Designing a minibinder against a PIN domain-containing protein

The target is a PIN domain-containing protein from Betaproteobacteria: MISILLDTSYLITLADPGRAHHETAKRYLREALAQGCPLYLSAVVASEFQVGQPVSDLPLRNFHVLPFNIDHAMTSGNFMRVLSRDTGDDRVAVKDDVKLLAQMVCESITHILTEDSNTLVKYLGRLRDQGQASAQAIVLAEGFDAAWFNGGQKHLLDE

The starting design is a 63-residue minibinder: MSAAEEARRLLREAAPDPVEAMLAQLAVAAYKNEKRKREGEDENLTDDDKAEELAEILQSFLS

Folding the sequences together gives this model.
């Protein structure tokens, strides 16, 4: 069973039927709930979402609300120190994404749902390459894939 | 059935199922967000017009 951190862009897409990937966002929500996957709402995401729409509009009782604590902050800073930021990426945007990646590592959250965040996916990949993270990103723009929910079991075939 | 009655019916029918209840709450969130975006335009909308919009959004999320 996977655990899922909900990125700001995912929540905006889920709450807006006019968004291009709204139906895909709903489909992931339905499947995650059907599988009993824990859904996490980070305080970092909540602060970003609040800019455009009150967080109190969301079904908060269905989420594990995750504070941003000192362990998350220290891990985030350590990740920023060891990542090579590409020329052209906005430093502030990378810092915000890395805070979420740090929370995933600290809390052993296995997946993050995002609409199309290229920097989040790219820098998660680099942390994985360094052996610093094992989490994966589910990207709405790539469409719905049920295989994300089937990857919890592996049968050894020794023949 | 009035639009208001339809919206209440959709909410009532969604409530027993946790998944449908979440989607109904998200539909209400979407409705509230649209209302905020249309500041001033709501001056000309009747209660029936507003109820019709909510029912349409609920139908979209729950279908």
């Amino acid at each position: 069973m996977i655990s899922i951190l909900l990125d700001t862009s995912y929540l905006i897409t889920l709450a807006d039927p006019g968004r291009a990937h709204h139906e895909t966002a709903k489909r992931y929500l339905r499947e995650a709930l059907a599988q009993g996957c824990p859904l996490y709402l980070s305080a970092v995401v909540a602060s970003e979402f609040q800019v455009g729409q009150p967080v109190s509009d969301l079904p908060l009782r269905n989420f594990h609300v995750l504070p941003f604590n000192i362990d998350h902050a220290m891990t985030s800073g350590n990740f920023m120190r060891v990542l090579s930021r590409d020329t052209g990426d906005d430093r502030v945007a990378v810092k915000d994404d890395v805070k979420l990646l740090a929370q995933m590592v600290c809390e052993s959250i296995t997946h993050i749902l995002t609409e199309d965040s290229n920097t989040l996916v790219k820098y998660l990949g680099r942390l994985r390459d360094q052996g610093q993270a094992s989490a994966q990103a589910i990207v709405l723009a790539e469409g719905f894939d049920a295989a994300w929910f089937n990857g919890g079991q592996k049968h050894l075939l020794d023949e | 059935m009035s639009a208001a009655e339809e919206a209440r019916r959709l909410l009532r029918e969604a409530a027993p199922d946790p998944v449908e209840a979440m989607l109904a709450q998200l539909a209400v969130a979407a409705y509230k967000n649209e209302k905020r975006k249309r500041e001033g335009e709501d001056e000309n909308l009747t209660d029936d017009d507003k109820a019709e919009e909510l029912a349409e959004i609920l139908q979209s999320f729950l279908s």

The binder lays its second helix across a nonpolar patch formed by the target's Leu14, Leu29, Leu33, Pro59 and Phe63. Around it lie polar and charged target residues, including Asp16, Arg30, Gln53, Asp57 and Asn62. The end of the binder's third helix meets the target's Pro17, His22 and Lys26.

All structures and binding outcomes here are computed predictions, not laboratory measurements. Each variant adds one binder mutation to the best design so far, the incumbent, and is compared with it.

If the binder is given A30E, it is predicted to bind the target worse. Ala30, on helix 2, only grazes the target's Ala15, Pro17 and Gln53. Glutamate rests against Pro17 but brings a negative charge close to the target's Asp16. The binder's Ala29 and Asn33 also lose their contacts with Gln53, so both repulsion and crowding may be at work.

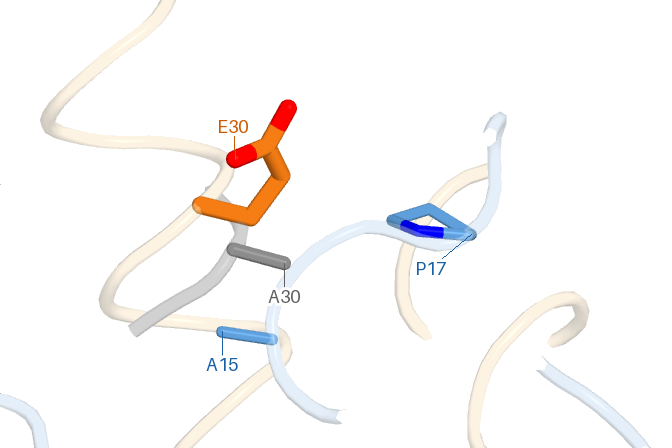
A30E beside target Ala15 and Pro17, with the old side chain in gray, the new one in orange and target residues in blue. Each close-up shows one of several predicted models, with close polar atoms joined by dashes; the text counts only contacts that most of the models share.

With the incumbent as the baseline, M22V leaves predicted affinity about level. Met22, on helix 2, reaches the target's Leu29, Leu33, Pro59, Asn62 and Phe63. The shorter valine gives up Leu29 and Phe63 and keeps the rest, which suggests that methionine's long reach is dispensable here. A tie leaves the incumbent in place.

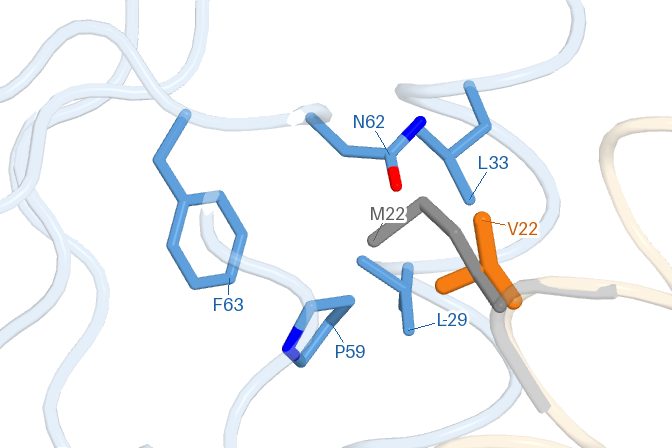
M22V among target Leu29, Leu33, Pro59, Asn62 and Phe63.

L62V is a large loss for predicted binding. Leu62, near the end of helix 3, only brushes the target's Arg30, yet with valine the binder can no longer be placed reliably on the target. So light a contact does not explain the result. Leucine may support the binder's own fold, and valine is generally less suited to a helix.

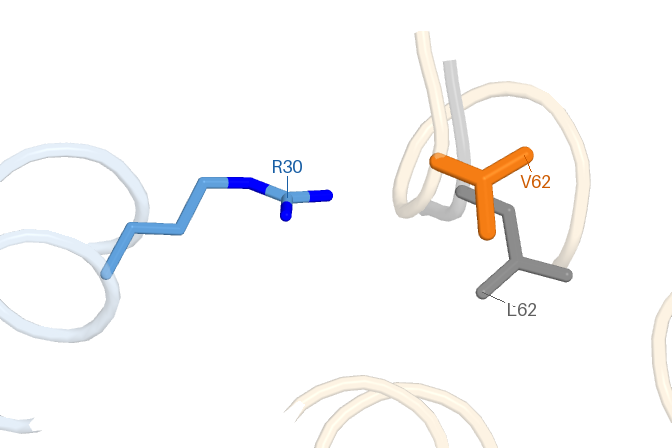
L62V next to target Arg30.

Given F61M, the binder is expected to hold the target less well. Phe61, on helix 3, lies against the target's Pro17 and His22 and makes a backbone hydrogen bond to Lys26. Methionine keeps all of these, so the contacts alone do not account for the drop. A flat, rigid ring may fit this surface better than a flexible chain.

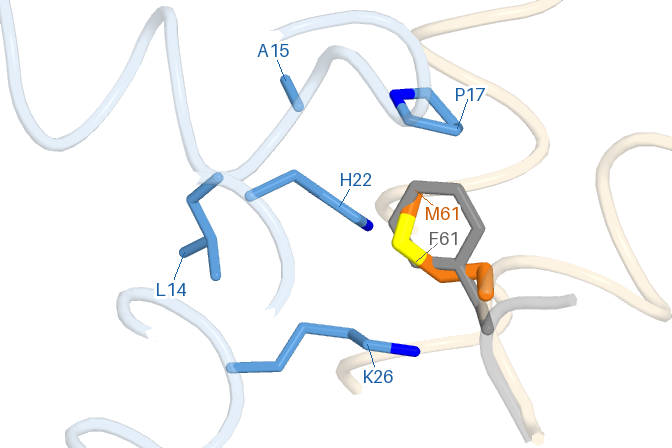
F61M with target Leu14, Ala15, Pro17, His22 and Lys26.

Against the incumbent, F61D sharply lowers predicted affinity. The ring that lay against the target's Pro17 and His22 gives way to a short, charged side chain, and no dependable bound structure emerges. Aspartate probably fills too little of the space and is costly to pull out of water.

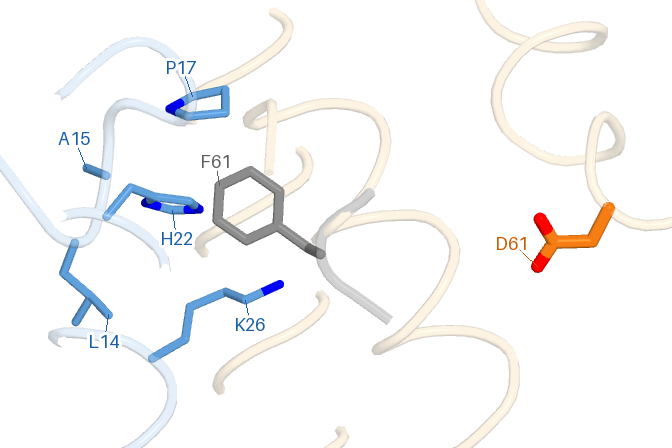
F61D overlaid on the incumbent's pose, near target Pro17, His22 and Lys26.

F61Q is a heavy loss for modelled binding. The binder's placement is again too uncertain to say what replaces the ring's contacts. Glutamine is uncharged and about as long as methionine, which fares less badly, so polarity itself seems unwelcome at this spot.

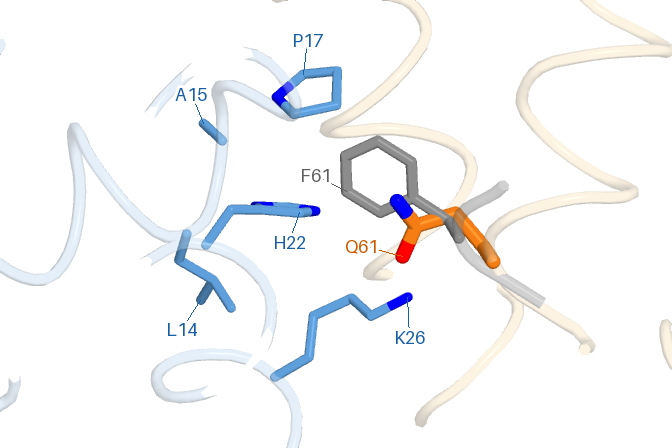
F61Q overlaid on the incumbent's pose, near target Pro17, His22 and Lys26.

If the binder takes L26W, it is predicted to bind more weakly. Leu26, in the middle of helix 2, touches the target's Leu14 and Pro59. Tryptophan keeps both and adds Leu11, Leu29, Leu58 and Phe63. These extra nonpolar contacts look favorable and do not explain the outcome. Perhaps fitting in so large and rigid a ring costs more than they return.

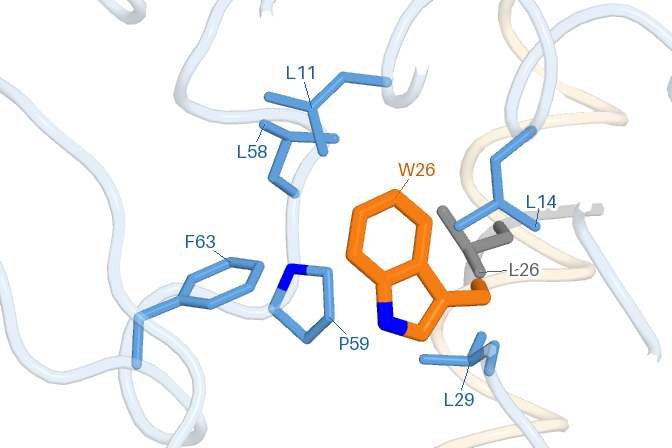
L26W among target Leu11, Leu14, Leu29, Leu58, Pro59 and Phe63.

Relative to the incumbent, L26M raises predicted affinity. Methionine retains leucine's contacts with the target's Leu14 and Pro59 and extends to Ala15, Leu29 and Leu58. Nearby, the binder's Leu23 settles against the target's Leu29 and Leu33, and the binder's Lys32 meets the target's Asp57. A slim, flexible chain plausibly fills this hollow more fully than leucine without tryptophan's bulk. This variant becomes the incumbent.

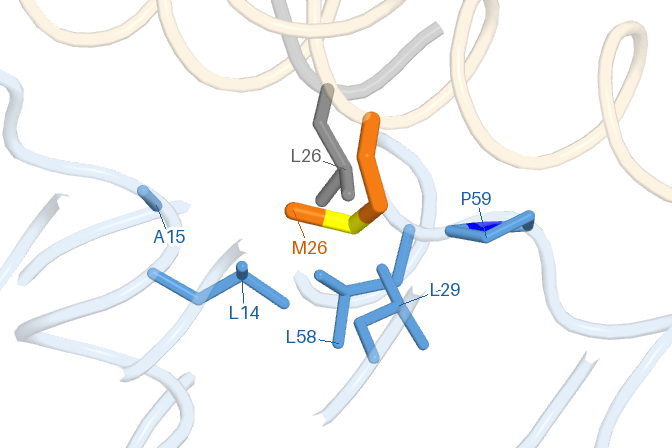
L26M among target Leu14, Ala15, Leu29, Leu58 and Pro59.

N33Y is a loss for predicted binding. The binder's Asn33, on helix 2, hydrogen bonds to the backbone of the target's Ala15 and leans on Gln53. Tyrosine lies against Asp16 and Gln53 but forfeits that bond, and the binder's Lys32 slips off the target's Asp57. The ring's added surface apparently cannot replace a well-placed polar group.

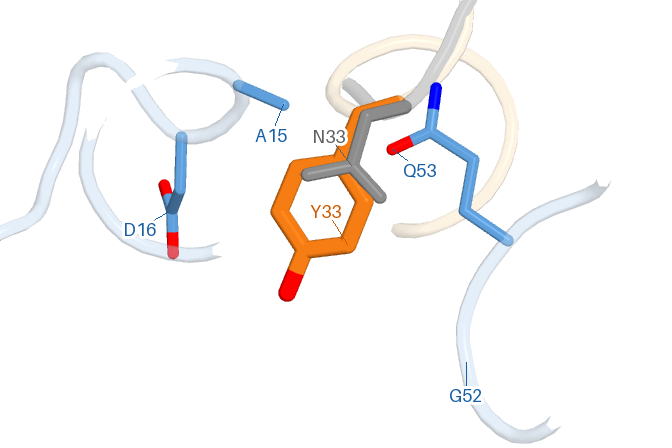
N33Y near target Ala15, Asp16, Gly52 and Gln53.

With L23E, the binder is expected to bind far worse. Leu23, on helix 2, nestles against the target's Leu29, Arg30 and Leu33. Glutamate stays against Arg30 and forms a salt bridge with it, but loses both leucines. The likely lesson is that covering this nonpolar patch is worth much more than pairing with the charge beside it.

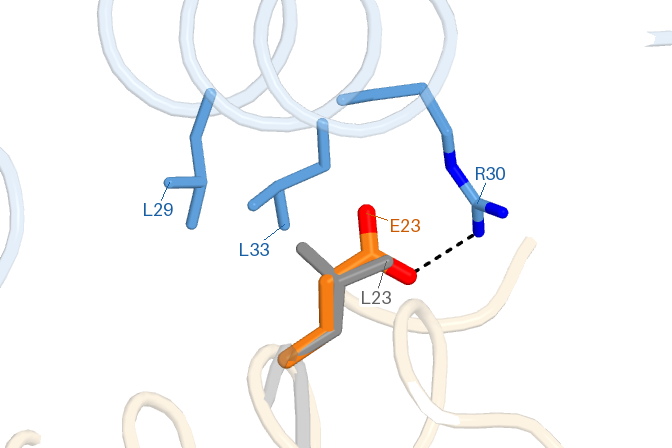
L23E facing target Leu29, Arg30 and Leu33.

Compared with the incumbent, S60N lowers computed affinity. Ser60, on helix 3, hydrogen bonds to the target's Lys26, whereas asparagine makes only a backbone bond to it. Serine's small hydroxyl may be at just the distance to meet the lysine, with the longer amide unable to copy that geometry.

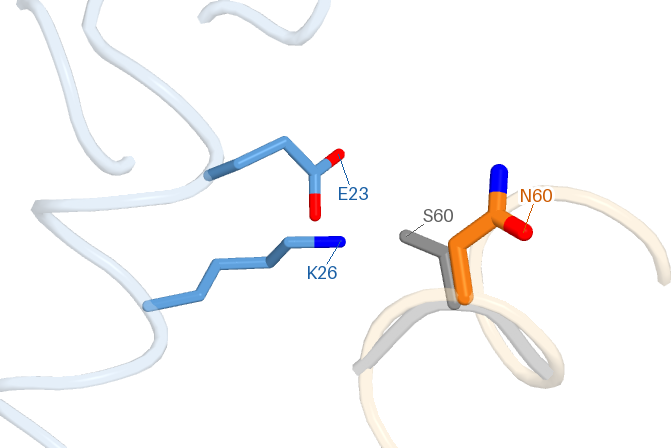
S60N beside target Glu23 and Lys26.

N33T is predicted to be roughly binding-neutral. Threonine preserves asparagine's hydrogen bond to the backbone of the target's Ala15, adds one to Gln53 and touches Asp16. Elsewhere, the binder's Arg36 gains contact with Gln53, while its Met26 and Lys32 lose the target's Leu29 and Asp57, respectively. The changes seem to cancel, and Asn33 stays. Together with the tyrosine variant, this suggests that the bond to Ala15 is worth keeping.

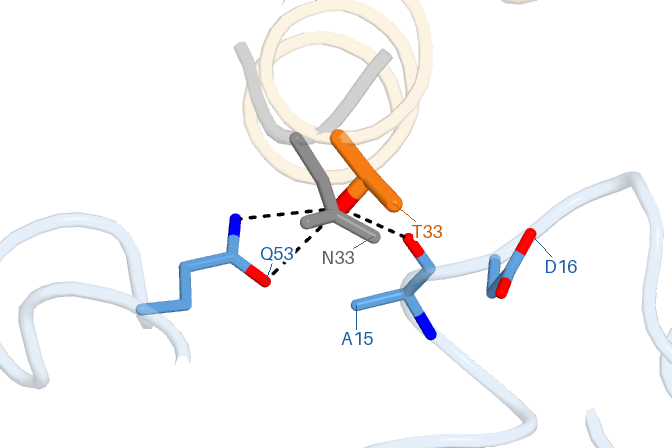
N33T near target Ala15, Asp16 and Gln53.

If the binder is given F61Y, it is predicted to bind worse. In the current incumbent, Phe61 sits against the target's Leu14, His22 and Lys26, with a backbone hydrogen bond to Arg30. Tyrosine trades the packing against Leu14 for a hydrogen bond to that residue's backbone. The binder's Leu23, Met26 and Glu34 also lose contact with the target's Leu33, Leu29 and Pro17, respectively. Making room for the hydroxyl may loosen the fit along helix 2.

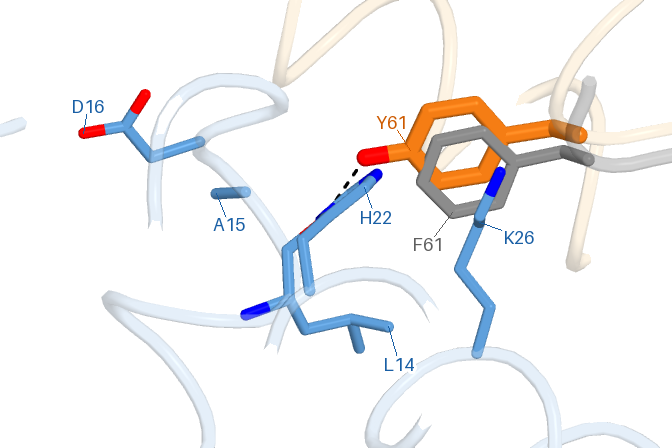
F61Y with target Leu14, Ala15, Asp16, His22 and Lys26.

With the incumbent as the baseline, M22T raises predicted affinity. Threonine gives up methionine's contacts with the target's Leu29 and Phe63, keeps Leu33, Pro59 and Asn62, and adds a hydrogen bond to Asn62. Valine has nearly the same shape and only ties, so the hydroxyl is the probable source of the gain, though the valine comparison comes from a design without L26M. M22T is carried forward alongside L26M.

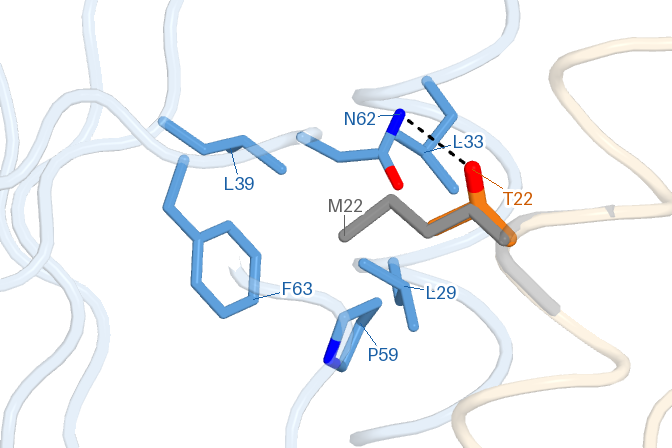
M22T among target Leu29, Leu33, Pro59, Asn62 and Phe63.

A21S is about neutral for modelled binding. Although it sits on helix 2 right beside the binder's Thr22, position 21 makes no lasting contact with the target as either alanine or serine. The new hydroxyl presumably has no partner to reach, and Ala21 stays.

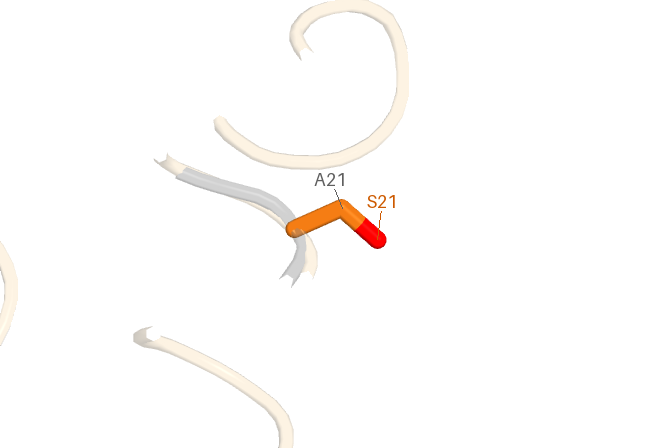
A21S on the binder, with no target residue close enough to draw.

Given E20D, the binder is expected to bind much as before. Glu20, on helix 2, forms a salt bridge with the target's Arg30, which the shorter aspartate hardly reaches. The bridge seems to contribute little, as is common for charge pairs exposed to water. The incumbent is unchanged.

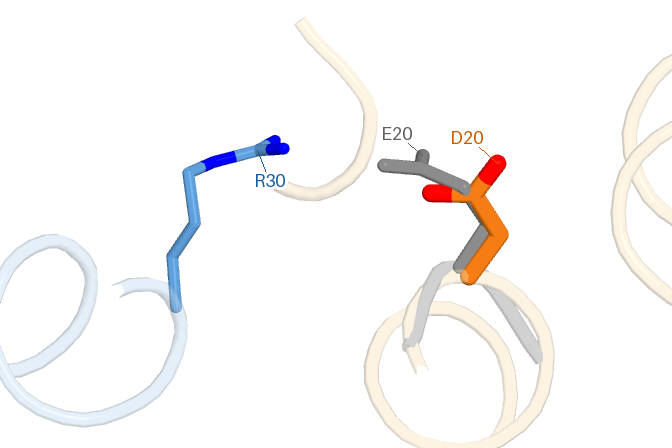
E20D beside target Arg30.

Against the incumbent, E20Q keeps predicted affinity near baseline. Glutamine has glutamate's length without its charge, and the salt bridge to the target's Arg30 disappears with no stable contact in its place. This supports the idea that the bridge is optional, though Glu20 is retained.

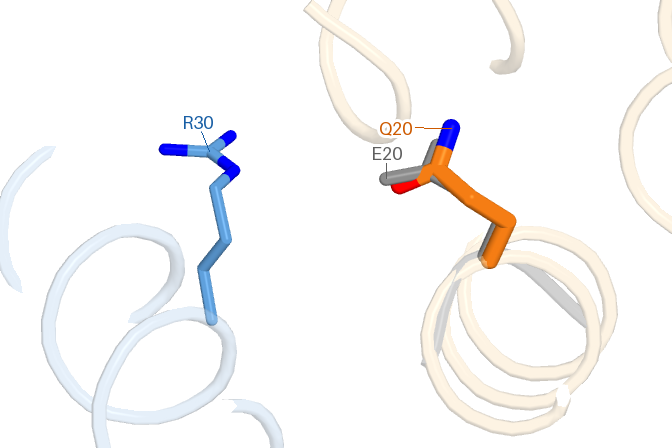
E20Q beside target Arg30.

E53I is a gain for predicted binding. The binder's position 53, on helix 3, has no persistent target contact before or after, so direct contacts cannot explain the result. Farther along that helix, Ile57 comes to rest on the target's Pro17 and Phe61 regains contact with the target's Leu14. Meanwhile, the binder's Glu34 leaves Pro17 and its Lys32 loses a salt bridge to the target's Asp57. Isoleucine may change how helix 3 sits in the binder, presenting its nonpolar face more effectively. The mutation is kept.

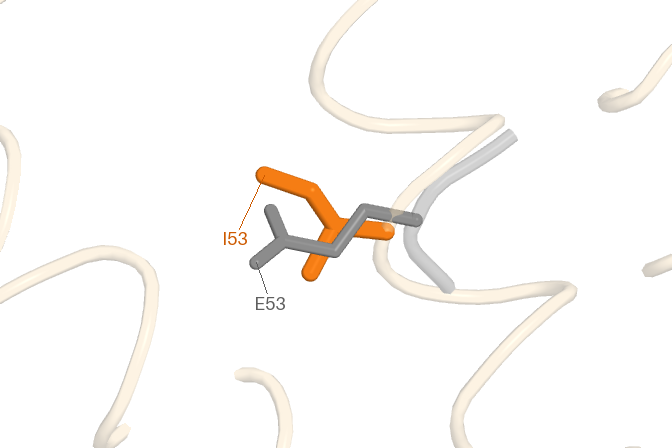
E53I on the binder, with no target residue close enough to draw.

The best design overall combines M22T, L26M and E53I. Its interface is modelled with confidence, and it is predicted to bind far better than the start: MSAAEEARRLLREAAPDPVEATLAQMAVAAYKNEKRKREGEDENLTDDDKAEILAEILQSFLS

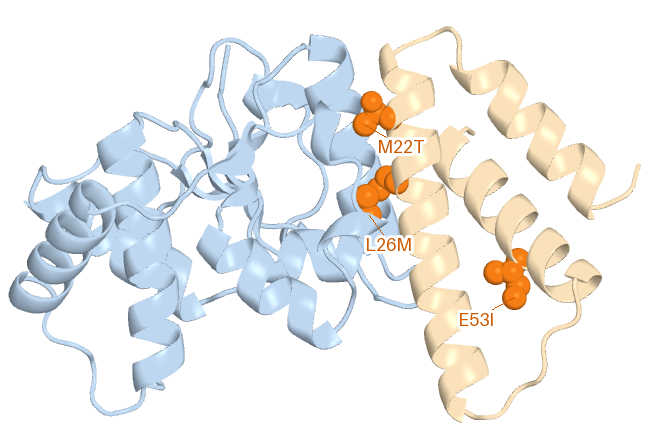
The final complex, with the target in pale blue, the binder in pale orange and the side chains changed by M22T, L26M and E53I as orange spheres.

For this target, the predictions favor a nonpolar center with closely fitted side chains. The binder's Leu23 covers the target's Leu29 and Leu33, and a flexible methionine at binder position 26 reaches among the target's Leu14, Leu29, Leu58 and Pro59. On helix 3, phenylalanine is preferred at 61 over every alternative tried. Leucine at 62 and isoleucine at 53 are also favored, probably through indirect effects.

Around that center, the predictions favor small hydrogen-bonding side chains on the binder: threonine at 22 for the target's Asn62, asparagine or threonine at 33 for the backbone of its Ala15, and serine at 60 for its Lys26. Binder positions 20 and 21 tolerate the modest changes tried. The things to avoid are negative charge at binder positions 23 and 30, polar groups at 61, and bulky rings at 26 and 33. An added salt bridge or hydrogen bond is not expected to improve binding here when it comes at the cost of the central nonpolar packing.